# Designing a minibinder for GreA

The target is transcription elongation factor GreA, from Bacteria candidate phyla.

Target sequence: MSNYVTENGLLKLREQLKEIKSKMKATSQKIKEAREMGDLSENAEYHEAKNEQSYLMSKESELEQKIKNAQIISKECKTDSIQVGCVVEIEDDGEPMSYQIVGSDEADPTEGRISVDSPIGSALVGHKKGDTVKVKTPAGVSSCKVIGIR

Starting binder sequence: MKTKKEEEEEELILYVLIAIMRWREKPGSPEPYESVIKEYERLVEAKDFKGLRRLLMVIPIPD

Folding the sequences together gives this model.
Amino acid sequence: MSNYVTENGLLKLREQLKEIKSKMKATSQKIKEAREMGDLSENAEYHEAKNEQSYLMSKESELEQKIKNAQIISKECKTDSIQVGCVVEIEDDGEPMSYQIVGSDEADPTEGRISVDSPIGSALVGHKKGDTVKVKTPAGVSSCKVIGIR
Amino acid sequence: MKTKKEEEEEELILYVLIAIMRWREKPGSPEPYESVIKEYERLVEAKDFKGLRRLLMVIPIPD
């Protein structure tokens, strides 16, 4: 499964993984210290640390998978078909709009960066200038026209 | 008494909110959710249903 990211997005994921590993070291130390006290049955600190450890292990696995599957996207669109990294100009109900298609970790719809996992992002990928694209949402189906790709 | 249009508008308001809440539950990305929530509230207050429909198209929809 591919995880589309920019170079900065990949750096952010790697920094998050580094933070998780650092937290895991701290949590392992807390567990070690609690065991050395010798009274664990009602030790809330020990149980909280074990719960945190389980959460951090899950997060570590998730982040490692994202980094392993990462595909770096360019900010430059070099093709005449829409792909991740492209800025797409569309016409919706007669109004022109512009979106940059990005990976899910870099999405910010209010800044015009839409996820490839969003209804419109997934519907646009693979289309070309001049295409009419149907976008399905829980509220219904909308149509937009691709008027430009950069 | 509500018209069909008014019912569709209320459903759209609800669908956008649900999409935001489901996206917000994903770990690691709290900043964009706050901006999207603020935009959602602005659009609802302004009764900008075209804007709400467009917002719904750009929010990831979990299965």

All structures and binding changes described here are computed predictions, not experimental observations.

## 1. P32V, V58I, P60E

The starting binder is our first parent sequence. Its P32 rests against target D108, V58 against target Y99, P109 and I114, and P60 against target S115. Looking at these replacements together, the predicted binding verdict is about neutral, so the parent stays.

V32 and I58 keep the same partners. E60 hydrogen-bonds to target S104 and S115, but repulsion from nearby target D117 may offset that gain. Binder R53 also loses its links to target D92 and S142.

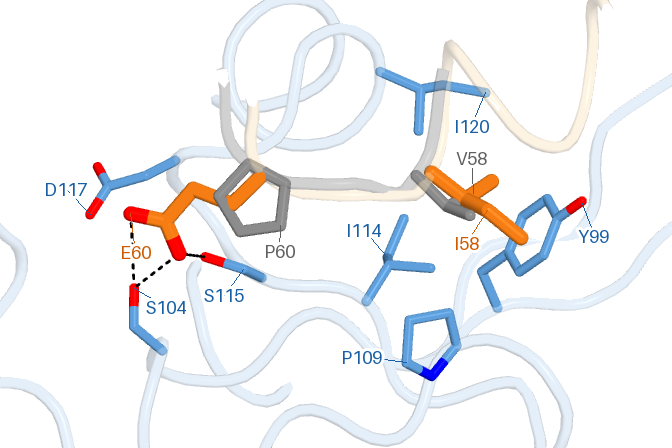
V58I and P60E near target Y99, P109, I114, S115 and D117, with old side chains gray, new ones orange and target residues blue. Only one of the repeated predictions is pictured each time, with dashes for its possible hydrogen bonds; the discussion ignores those that don't recur across predictions.

## 2. P60K, I61V

In the binder's tail, P60 contacts target S115 and I61 contacts target P119. If this pair is tested, it is predicted to come out behind the parent sequence.

K60 lies against target D117 without forming a salt bridge, while the shorter V61 loses P119. Binder R53 again lets go of its partners. A loosened tail is one plausible cause.

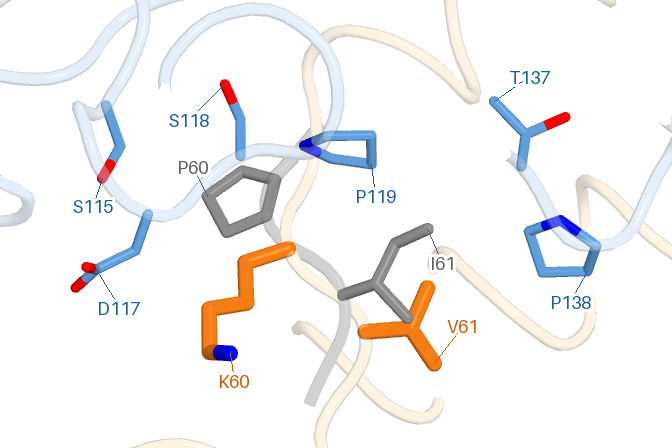
P60K and I61V beside target S115, D117 and P119.

## 3. G28Y, S35F, R53Q

Binder G28 has no lasting contact, and S35 meets target T110. R53, on helix 3, forms a salt bridge with target D92 and a hydrogen bond with target S142. This variant's predicted affinity is lower than the parent's.

Y28 grazes target S104, and F35 stays against T110. Q53 keeps the hydrogen bond, while binder K50 takes over pairing with D92. With that compensation, no single replacement stands out as the cause.

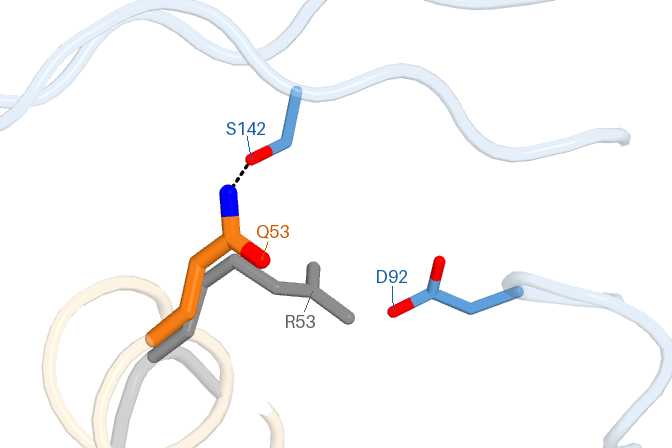
R53Q with target D92 and S142.

## 4. L56Y, M57S

On helix 3, binder L56 touches target T137. M57 lies against target I120 and V135, and its backbone hydrogen-bonds to that of I120. In the modelled complex, the pair is an affinity-reducing change.

Y56 extends to target P138 and A139. S57 keeps the backbone bond but loses the hydrophobic contacts, and binder R53 loses its links. The small, polar serine is the likelier liability, though it is not tested alone.

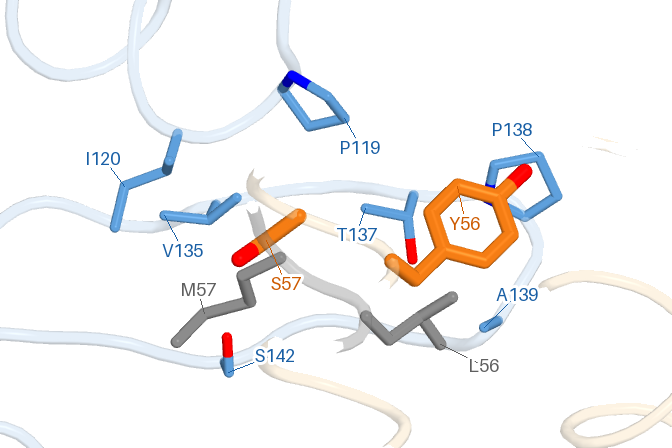
M57S and L56Y among target I120, V135, T137, P138 and A139.

## 5. V36P, R54E, V58K

Binder V36 and V58 both touch target P109. R54 forms salt bridges with target D92 and E95, hydrogen-bonds to the D92 backbone and leans on target M97. This variant is predicted to bind far less strongly.

No reliable bound arrangement emerges. Each replacement is suspect: proline disrupts helices, E54 would face like charges, and K58 would put a charge on a hydrophobic patch.

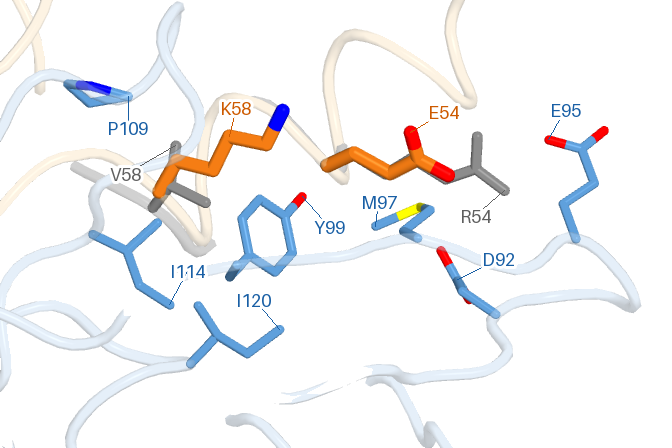
R54E and V58K, overlaid on the parent's pose, near target D92, E95, Y99 and P109.

## 6. R53A, V58L, I59V

Binder R53 links target D92 and S142, V58 occupies the hydrophobic patch, and I59 brushes target S118 and P119. If we introduce these replacements, we expect looser binding.

A53 contacts nothing steadily, and V59 remains peripheral. L58 keeps valine's partners, but binder M57 no longer nestles against target I120. Lost polar bonds or leucine's different shape could be responsible.

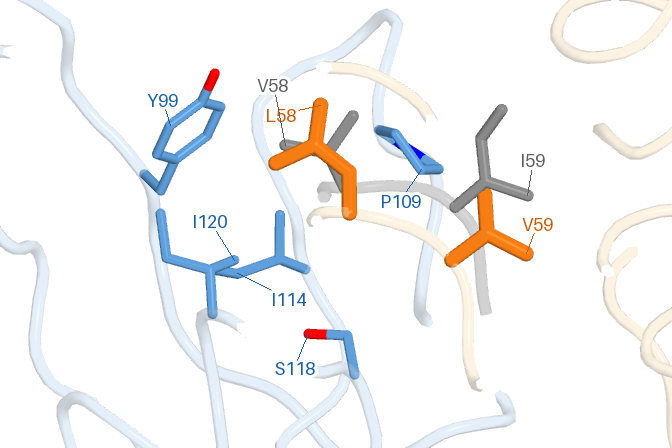
V58L and I59V near target Y99, P109, I114, S118 and I120.

## 7. R54S, V58A

Binder R54 pairs with target D92 and E95, while V58 meets target Y99, P109 and I114. Looking at these replacements, the predicted verdict is unfavorable.

S54 has no salt bridges, and A58 reaches only P109. Binder V36 and R53 lose contacts too. Both new side chains are probably too short for their sites.

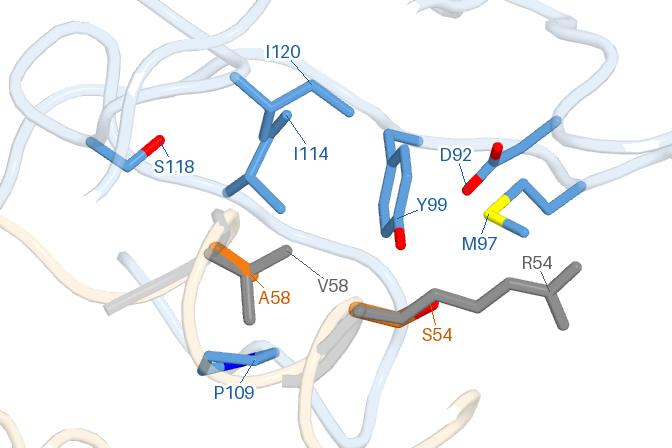
V58A and R54S near target D92, M97, Y99, P109 and I114.

## 8. R54E, V58P, I59E

Binder R54 faces the target's acidic pair, V58 its hydrophobic patch, and I59 lightly meets target S118 and P119. If tested, this design is expected to fall far behind the parent sequence.

The model finds no convincing placement. Charge reversal at 54, shared with design 5, is a plausible cause, although proline could also distort the end of helix 3.

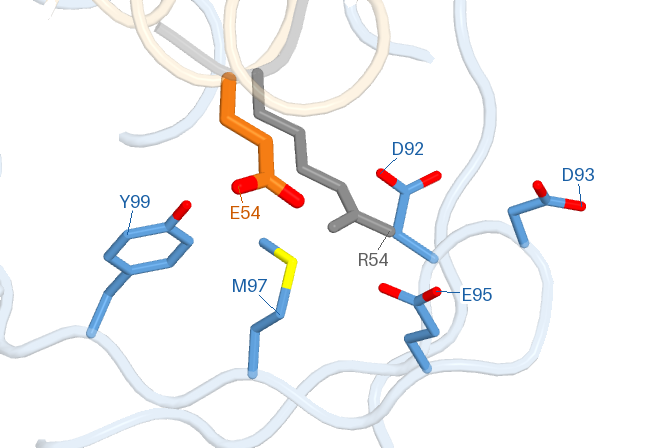
R54E, overlaid on the parent's pose, near target D92, D93 and E95.

## 9. V36P, K50R

Binder V36, in helix 2, touches target P109, and K50 forms a salt bridge with target D93. Compared with the parent's, this variant's computed affinity is lower.

R50 switches to target E95, and P36 loses its contact. Since a salt bridge survives, proline within the helix seems the likelier problem.

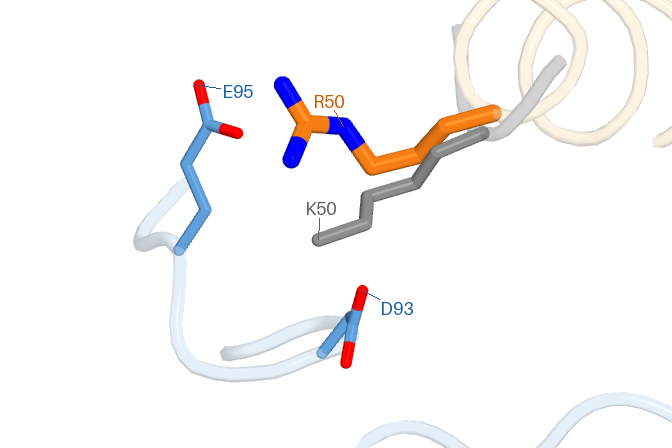
K50R with target D93 and E95.

## 10. S35Q, R53L

Binder S35 sits against target T110, and R53 bonds to target D92 and S142. For the complex, this pair is predicted to reduce affinity.

Q35 adds a hydrogen bond to T110, but L53 only skims target T137, A139 and S142. Leucine may be a poor match for this partly polar site.

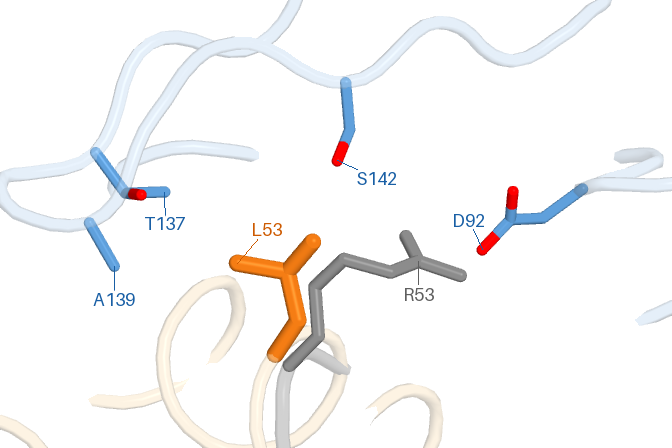
R53L near target D92, T137, A139 and S142.

## 11. M1G, I61R

Binder M1 makes no stable contact, and I61 rests on target P119. This variant is predicted to bind more strongly, and it becomes the parent sequence.

R61 retains P119 and adds a backbone-to-backbone hydrogen bond with target D117 and a hydrogen bond to target S122. Arginine offers both a long nonpolar stem and a polar tip. Since G1 remains unengaged, R61 probably supplies the gain.

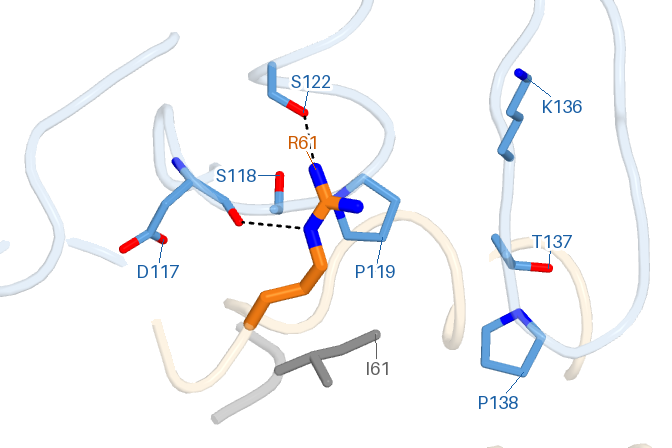
I61R beside target D117, P119 and S122.

## 12. P32A, V58I, D63Q

Binder P32 touches target D108, V58 sits on the hydrophobic patch, and the terminal D63 has no steady partner. If we introduce these replacements, the model predicts tighter binding, so all are carried forward.

A32 and I58 keep their partners, while Q63 hydrogen-bonds to target D117. A hydrogen bond between binder S35 and target T110 disappears. Removing an acidic side chain near D117 may help. V58I also appeared in the neutral design 1, so its own contribution is uncertain.

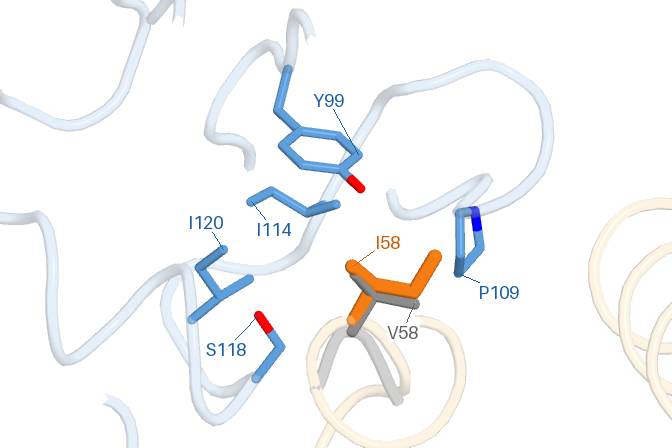
V58I among target Y99, P109, I114 and I120.

## 13. E11A, S29N, L56Y

Binder E11 and S29 lack steady contacts, and L56 touches target T137. Looking at this design, the predicted verdict is favorable, and it becomes the parent sequence.

Y56 covers target T137 and P138, while A11 grazes P138 and N29 grazes target A107. In helix 1, binder E8 and L12 settle against the target's P138–A139 loop, though Y15 leaves A139. Broader coverage of this loop may explain the gain. Unlike in design 4, Y56 here has M57 beside it.

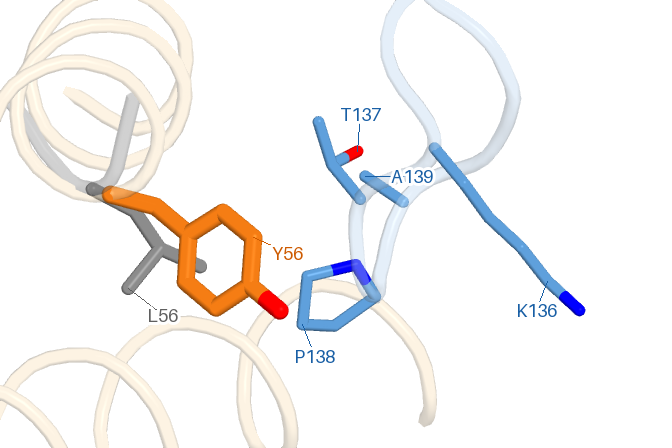
L56Y beside target T137, P138 and A139.

## 14. K50Y, I58H

Binder K50 pairs with target D93, and I58 nestles among target Y99, P109, I114 and I120. If tested, this pair should rank far behind the parent sequence in predicted binding.

Y50 loses the salt bridge, although binder R53 picks up D93. H58 hydrogen-bonds to Y99 but gives up I120, and binder W23 leaves P109. A polar ring probably suits this hydrophobic patch poorly, even with a new hydrogen bond.

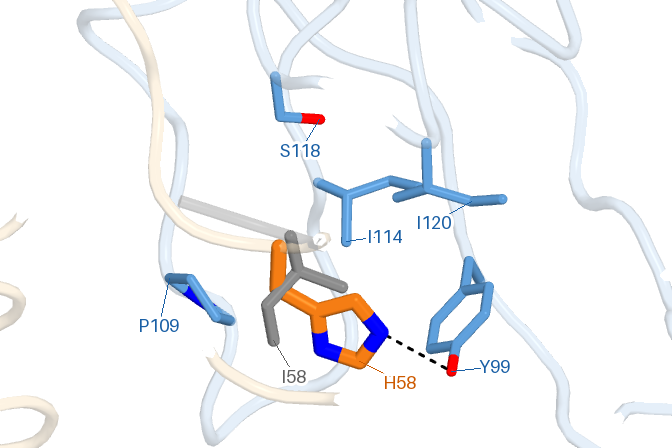
I58H among target Y99, P109, I114 and I120.

## 15. R54T, I59D, P60N

Binder R54 engages target D92, E95 and M97, I59 brushes target S118 and P119, and P60 meets target S115. This variant's predicted affinity is far lower than the parent's.

N60 hydrogen-bonds to target S104 and S115, but T54 loses the salt bridges and D59 stays marginal. Binder L12, W23 and P27 also shed contacts. Losing R54 probably matters, and D59 adds negative charge near an already acidic surface.

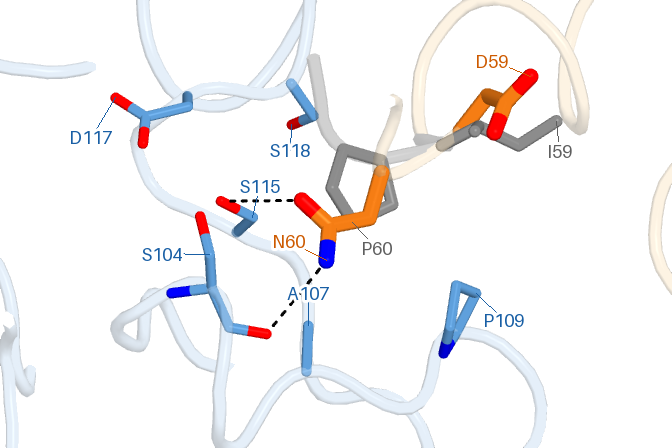
P60N and I59D near target S104, S115, D117 and S118.

## 16. I13V, Y40H

Neither binder I13, in helix 1, nor Y40, in helix 2, has a steady target contact. In the modelled complex, the pair is roughly affinity-neutral, and the parent stays.

The new residues also remain off the interface, which probably explains the tolerance.

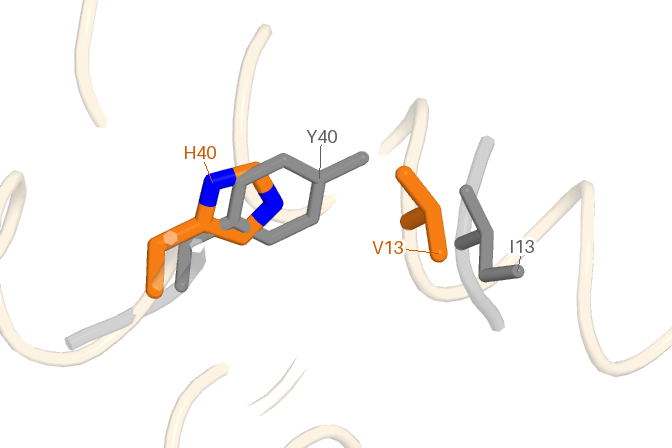
I13V and Y40H, with no target residue close enough to draw.

## 17. K2P, R53Q

Binder K2 has no lasting contact, while R53 engages target D92, T137 and S142. This variant is predicted to bind about as strongly as the parent sequence, which is retained.

P2 remains unengaged. Q53 hydrogen-bonds to T137, and binder K50 shifts from target D93 to D92. The R53 salt bridge thus appears dispensable here, suggesting that the other replacements, or the different parent, mattered in design 3.

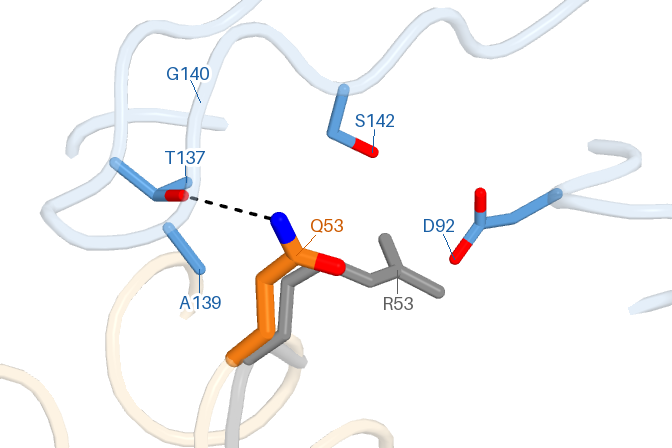
R53Q near target D92, T137 and S142.

## What this target wants from a binder

Design 13 is the best overall, with far better predicted binding than the start. It carries M1G, E11A, S29N, P32A, L56Y, V58I, I61R and D63Q.

Final binder sequence: GKTKKEEEEEALILYVLIAIMRWREKPGNPEAYESVIKEYERLVEAKDFKGLRRLYMIIPRPQ

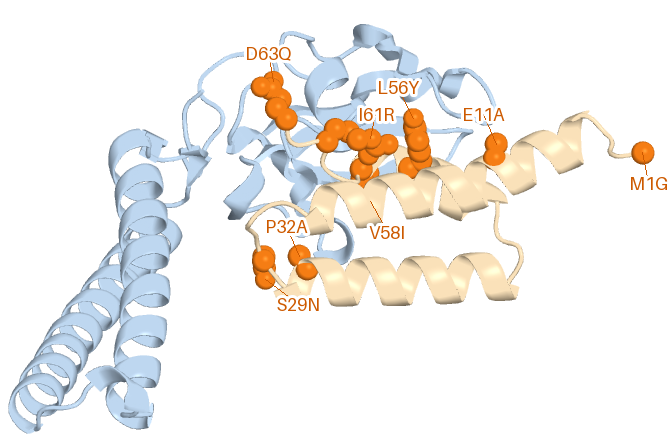
The final complex, with the target pale blue, the binder pale orange and side chains that differ from the start as orange spheres.

The predictions favor an interface built on helix 3 and the tail, though replacements always came in groups, so individual preferences are inferences. Binder position 54 favors arginine against target D92 and E95. Nearby, K50 supplies another positive charge, and position 53 accepts arginine or, in the final background, glutamine.

The hydrophobic center favors methionine at binder position 57, against target I120 and V135, and isoleucine or valine at 58, against target Y99, P109 and I114. Binder W23 and V36 also cover P109. At the edges, the predictions favor binder Y56 and L12 over target P138, with R61 and Q63 reaching target D117.

They disfavor acidic or short side chains at binder position 54, serine at 57, and charged, polar or undersized residues at 58. Proline at 36 or 58 and acidic residues at 59 are also best avoided.